The surface covered by the binder lay mainly on the β-strands and adjoining loops of a DUF1488 family protein from Rhodospirillales, with a small part of a helix alongside. It combined hydrophobic side chains with polar and charged ones. The binder was a 90-residue minibinder.

Target sequence: MALTFLNETPVYNPDRETLRMVGIAASGHVVCRVTKPAILACEQVAEASPTQLLEIFSRHRDLFEKTAQQKYLTGGQQPDGSILIGS

Starting binder sequence: QVLFDDDDDENFSPETLIKLAVRAIKEFKKEGYDVKAAADKLANHVVKFNANFDRLDETVDELAKGEEDPIIKYFYELLKKLIKRKRAQQ

Predicted complex (target, then binder):
Amino acid sequence: MALTFLNETPVYNPDRETLRMVGIAASGHVVCRVTKPAILACEQVAEASPTQLLEIFSRHRDLFEKTAQQKYLTGGQQPDGSILIGS
Amino acid sequence: QVLFDDDDDENFSPETLIKLAVRAIKEFKKEGYDVKAAADKLANHVVKFNANFDRLDETVDELAKGEEDPIIKYFYELLKKLIKRKRAQQ
Repeated sequence: MALTFLNETPVYNPDRETLRMVGIAASGHVVCRVTKPAILACEQVAEASPTQLLEIFSRHRDLFEKTAQQKYLTGGQQPDGSILIGS
Repeated sequence: QVLFDDDDDENFSPETLIKLAVRAIKEFKKEGYDVKAAADKLANHVVKFNANFDRLDETVDELAKGEEDPIIKYFYELLKKLIKRKRAQQ
């Protein structure tokens, strides 16, 4: 079953430096986090504020959602069941 | 708003979870899957994840207003039944 997302603004976590988006499949919800470096790499910028990170994310959202969906299908979930995109 | 002071992995609203479930049911319908089975599993998940049944019940009532898709109406009615059942188990 495919992992499905809403078109809602993700939540920024300053301690983790990640944007959190939540998806859902038939088995329940899945927390997905996208790291600041992965977001910055999309547009090859050296630094961005949380607002700028959200703007970059929104322009590349389809890529991140597809990456999360692929990780879900291929066993790329973390031990806690979440999905982490980037390093 | 860009930041939430208390935000972390486990803290998002019942409204968000119910909207996600409805979106997933609609996607499964478009793909020809067994939408009733999916609705059953997702309704149980929503109720299992949420402990505040008063808030959940109010959220379901608000989101169900004006809904005309039979499978989504079934999903909301199932949520209402599950909430009532969980309250009775208290």

All structures and outcomes were computed, not measured, so every statement about binding is a prediction from a modelled interface. Each variant carried one or two replacements in the binder and was compared with the baseline, the best design up to that point. The starting design had no reliable placement on the target, so its contacts could not be assigned.

The first variant, E27→L, exchanged an acidic residue of helix 1 for a hydrophobic one. The prediction was essentially unchanged, and the starting design remained the baseline. The binder still had no settled position.

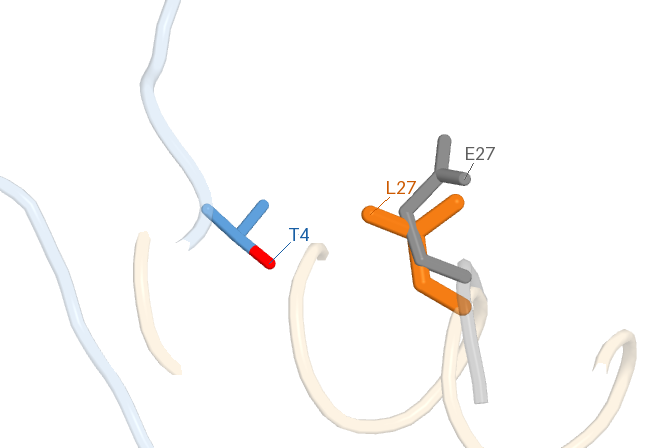
Binder E27→L beside target T4, with the old side chain in gray, the new one in orange and the target in blue. Dashes in these pictures mark polar contacts in a single prediction; some don't hold up in repeat predictions, and the text doesn't count them.

D8→I and Y33→K altered two loop residues with no known partners, removing a negative charge and adding a positive one. The variant came out behind in the prediction and was dropped. Its placement was too uncertain to suggest why.

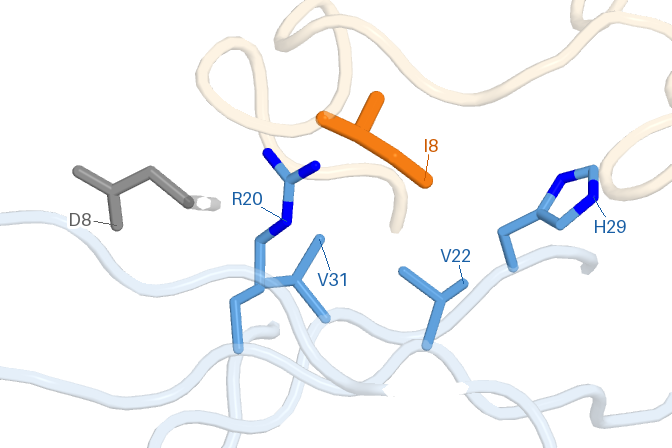
D8→I with target R20, V22, H29 and V31, the old binder superposed on the new pose.

F12→M removed an aromatic ring from a loop, while A21→R put a long, charged side chain into helix 1. Neither original residue had defined contacts. The calculation disfavored the pair, and no dependable binding mode emerged to explain the result.

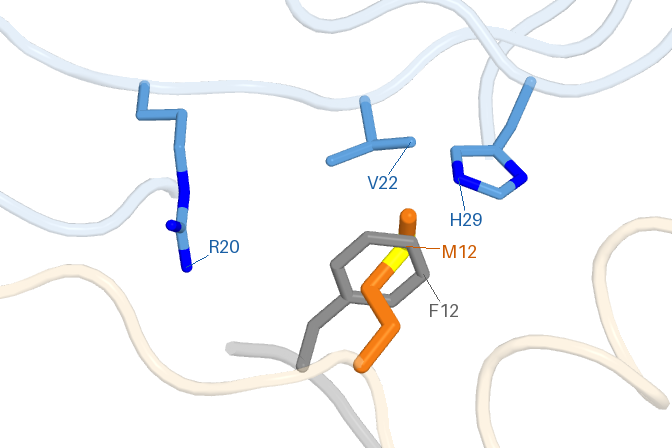
F12→M with target R20, V22 and H29.

F4→T and F49→L replaced two phenylalanines, in a loop and in helix 2 respectively, whose partners were likewise unknown. This variant was a poorer predicted binder. It too lacked a settled position, leaving the cause open.

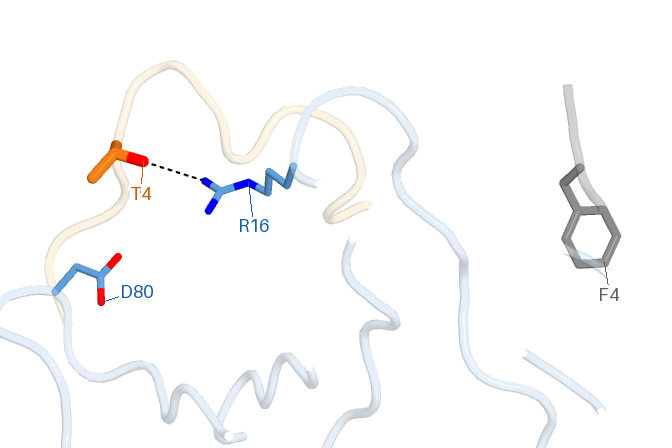
F4→T with target R16 and D80, the old binder superposed on the new pose.

H45→N substituted a small amide for a helix 2 histidine with no assignable contacts. The modelled interaction got weaker, and the starting design was retained. The structure was again too doubtful to interpret.

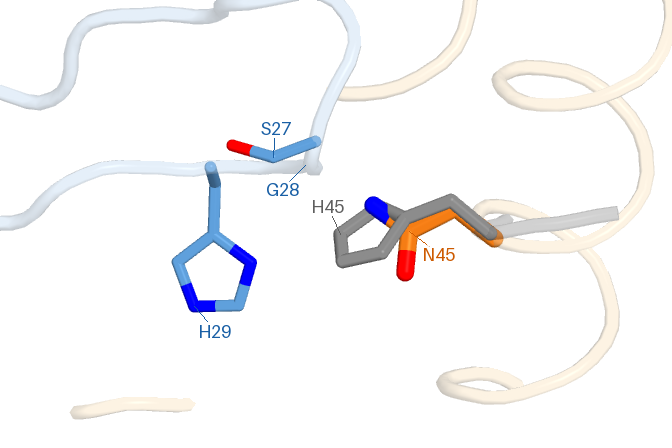
H45→N with target S27, G28 and H29.

F4→Y added a hydroxyl to the loop phenylalanine, and A24→L enlarged a side chain on helix 1. Neither old residue had an established partner. The modelled interface improved, and this variant became the baseline. The binder now took a well-defined position, with Y4 against target Y12 and P14, and L24 against target I24 and A25. Aromatic rings pack well on proline, and leucine can reach hydrophobic surface that alanine cannot, so either replacement, or both, may have anchored the binder.

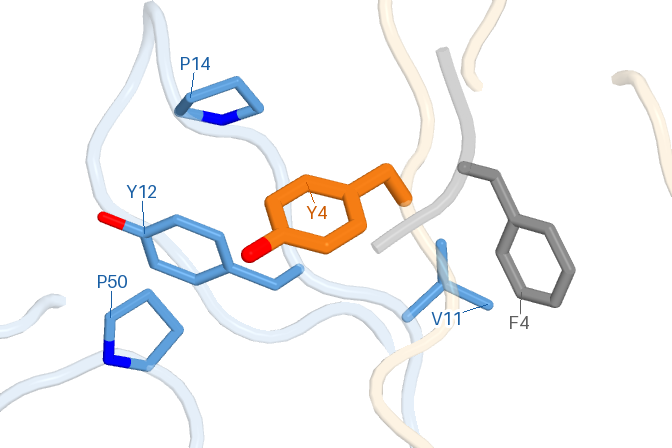
F4→Y with target V11, Y12, P14 and P50.

E10→N shortened and neutralized a loop residue that had only grazed target R20. The variant came out ahead in the prediction and was carried forward. N10 made no persistent contact in this model. Elsewhere, binder E27 gained a hydrogen bond to target T4, while binder D9 lost its salt bridge to target R16 and approached the like-charged target D80. These mixed changes did not clearly explain the gain, although removing a charge from a very acidic loop may have helped.

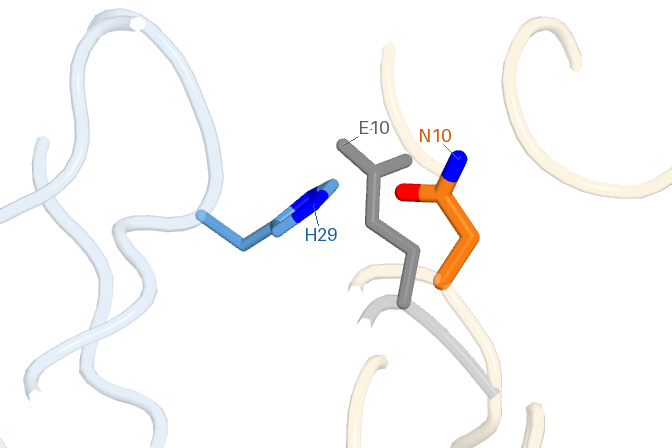
E10→N with target H29.

R23→K kept the positive charge at a helix 1 position where arginine had rested on target T4 and hydrogen-bonded to the backbone of target F5. The calculation favored the replacement, which joined the baseline. Lysine preserved the hydrogen bond without the packing, suggesting that a slimmer donor was sufficient there, though the contacts did not show why it did better.

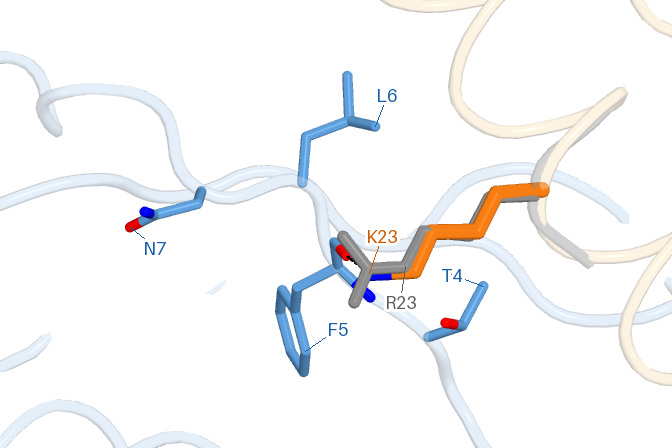
R23→K with target T4, F5, L6 and N7.

K30→A in helix 1 and A38→L in helix 2 changed two residues that had made no lasting contact with the target. The modelled interaction got stronger, and both were kept. A30 remained out of contact, but L38 reached target A26, and binder K41 gained a hydrogen bond to that residue's backbone. Extending the interface over this target loop was a plausible cause, although the two replacements were never separated.

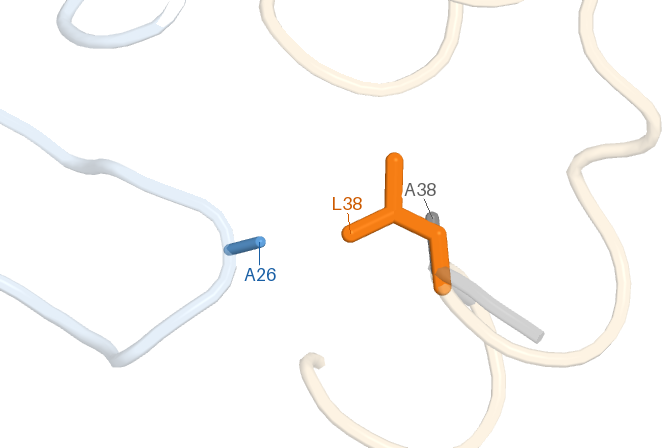
A38→L with target A26.

Y4→M and H45→Y were made together. Y4 had lain against target Y12 and P14, while H45 had packed against target G28 and H29 and hydrogen-bonded to both the backbone and side chain of the latter. The modelled interface deteriorated sharply, and the baseline stood. The binder could no longer be placed reliably. Methionine lacks the flat ring, and tyrosine probably could not reproduce the hydrogen-bond geometry of histidine, so either could have been responsible.

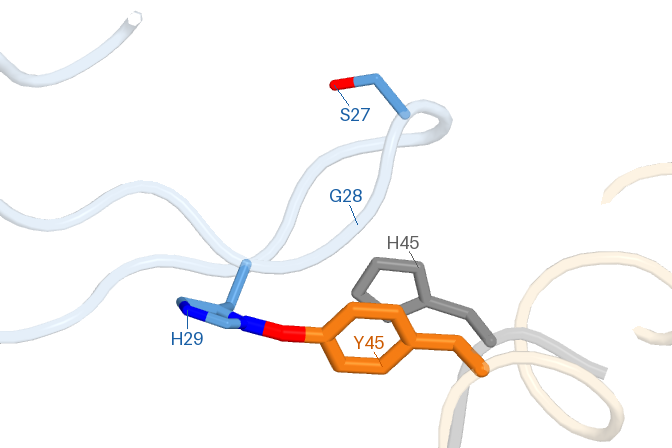
H45→Y with target S27, G28 and H29.

L3→F and L24→S changed two leucines. Loop residue L3 had touched target V11 and formed a main-chain hydrogen bond with target Y12, and L24 had covered target T4, I24 and A25. The result was a poorer predicted binder and was discarded. F3 only brushed target Y12, and S24 retained only target T4. Packing on that threonine shifted from binder E27 to K23, and binder K41 lost its hydrogen bond. A small polar serine probably suited the hydrophobic patch poorly, but F3 may also have contributed.

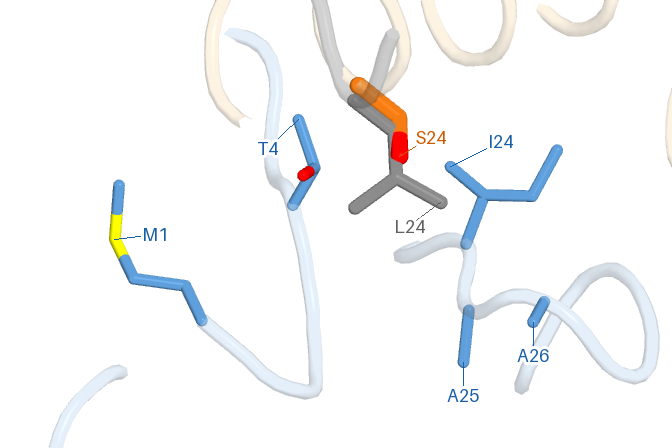
L24→S with target M1, T4, I24, A25 and A26.

Y4→F removed the hydroxyl from the ring lying on target Y12 and P14, and K19→V shortened a helix 1 residue that had leaned on target L6. The calculation strongly disfavored the pair, and neither was kept. The defined binding mode disappeared. The hydroxyl may have mattered, although no hydrogen bond was assigned to it; alternatively, β-branched valine may have fallen short of target L6 or destabilized the helix.

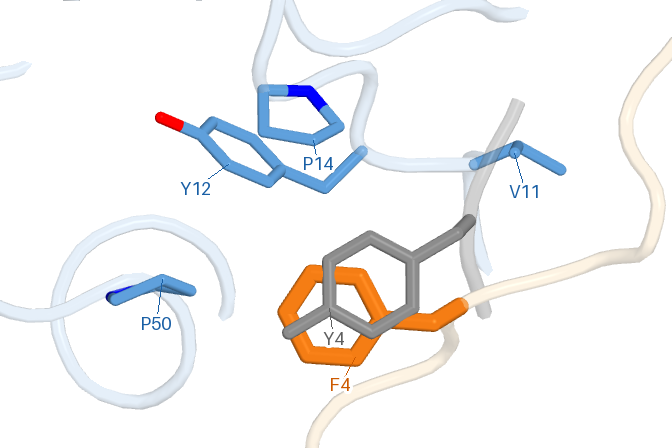
Y4→F with target V11, Y12, P14 and P50.

L3→Q put a polar side chain at the position that had contacted target V11 and the backbone of target Y12. The variant came out level in the prediction, and the baseline was unchanged. Q3 made no persistent contact. Hydrogen bonds from binder N10 to target H29, present in the baseline by then, and from binder K41 to target A26 were also lost. These contacts therefore seemed dispensable, which pointed tentatively to serine as the costlier half of the L3→F and L24→S pair.

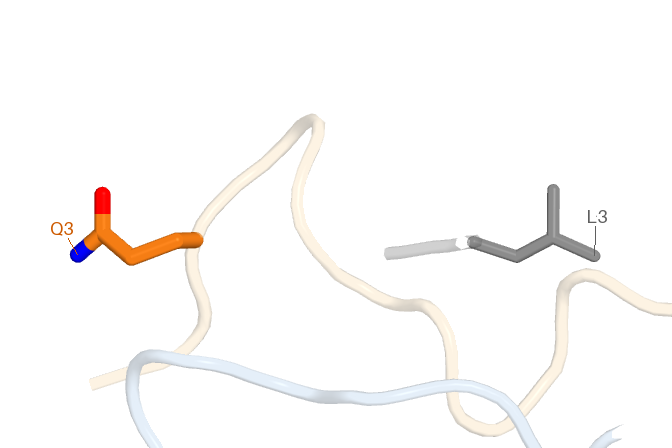
L3→Q, with the old binder superposed on the new pose and no target residue near enough to draw.

L3→I and L20→E combined a conservative replacement beside target V11 and Y12 with a new charge in helix 1, where L20 had nestled among target F5, L6, V22, G23 and I24. The modelled interaction got much weaker, and the variant was set aside. No reliable placement remained. The cost of burying a carboxylate among nonpolar groups was the likeliest reason, especially as position 3 had tolerated glutamine, but L20→E was not tested alone.

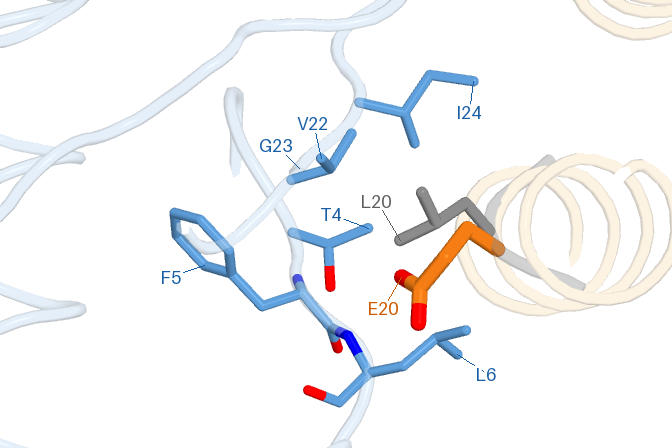
L20→E with target T4, F5, L6, V22, G23 and I24, the variant superposed on the earlier pose.

H45→Q exchanged the ring that had packed on target G28 and H29, and hydrogen-bonded to the latter, for a flexible amide. The variant came out far behind in the prediction and was not kept. Q45 merely skimmed target S27, G28 and H29. Binder F12 moved off target H29 and onto target R20 and V31, and the backbone of binder L17 gained a hydrogen bond to target H29. Binder N10 lost its bond to that histidine, and binder K19 left target L6. This single replacement suggested that the imidazole supplied a combination of shape and hydrogen bonding that an amide could not, consistent with the earlier H45→N result.

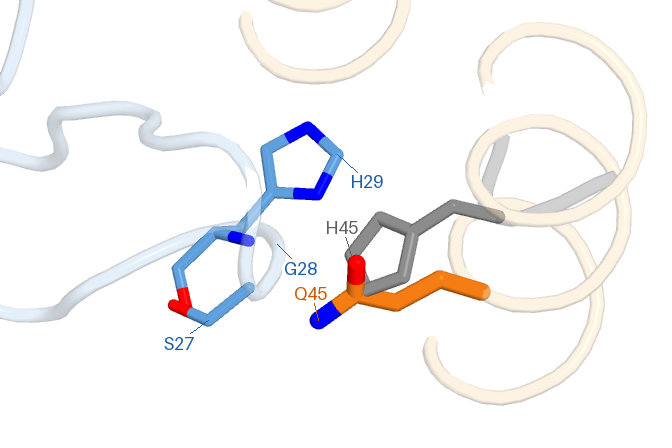
H45→Q with target S27, G28 and H29.

L20→W enlarged the leucine seated among target F5, L6, V22, G23 and I24, while E27→T shortened the glutamate that had packed against and hydrogen-bonded to target T4. This was a much poorer predicted binder, and the baseline was retained. The binder again lost its defined position. Tryptophan may have been too bulky for the site, and threonine too short to reach its partner, but their effects could not be separated.

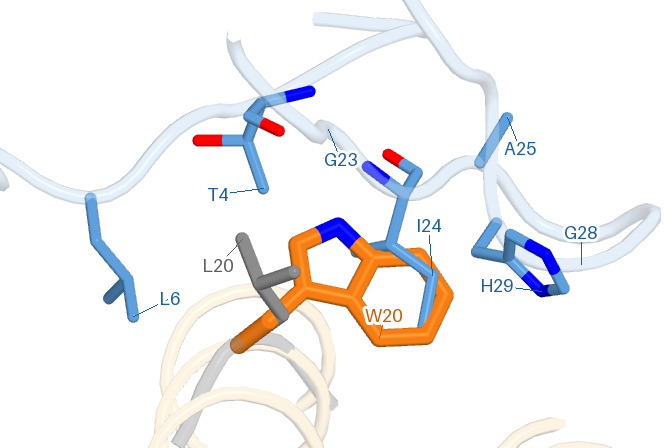
L20→W with target residues including L6, G23, I24 and H29, the variant superposed on the earlier pose.

The best design overall carried F4→Y, E10→N, R23→K, A24→L, K30→A and A38→L. It was a far better predicted binder than the starting design and had a confidently modelled interface.

Final binder sequence: QVLYDDDDDNNFSPETLIKLAVKLIKEFKAEGYDVKALADKLANHVVKFNANFDRLDETVDELAKGEEDPIIKYFYELLKKLIKRKRAQQ

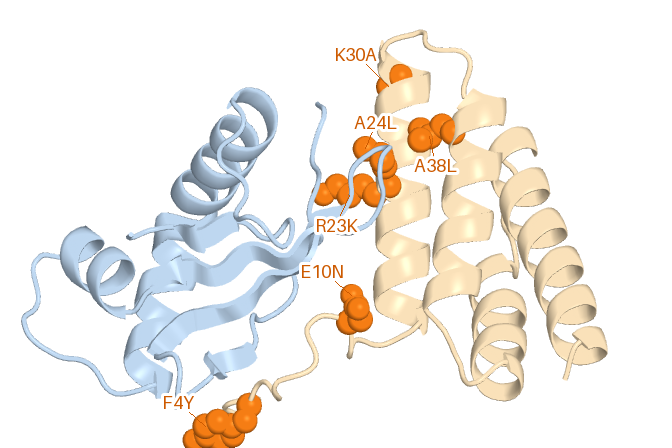
The final complex, with the target in pale blue, the binder in pale orange and side chains that differ from the start as orange spheres.

Taken together, the predictions favored a binder that laid medium-sized aliphatic side chains along the target's hydrophobic surface: L20 among target F5, L6, V22, G23 and I24, L24 on target I24 and A25, and L38 on target A26. They also favored tyrosine at binder position 4, against target Y12 and P14. These preferences were inferred from paired replacements. The clearest single requirement was histidine at binder position 45, packed against target G28 and H29 and hydrogen-bonded to the latter. Lysine was preferred to arginine at binder position 23, where it bonded to the backbone of target F5, and asparagine to glutamate at position 10, whereas position 3 tolerated glutamine. The calculation disfavored amides at position 45, as well as variants that included tyrosine there, an acidic or very bulky residue at 20, serine at 24, valine at 19, threonine at 27, or the loss of tyrosine at 4.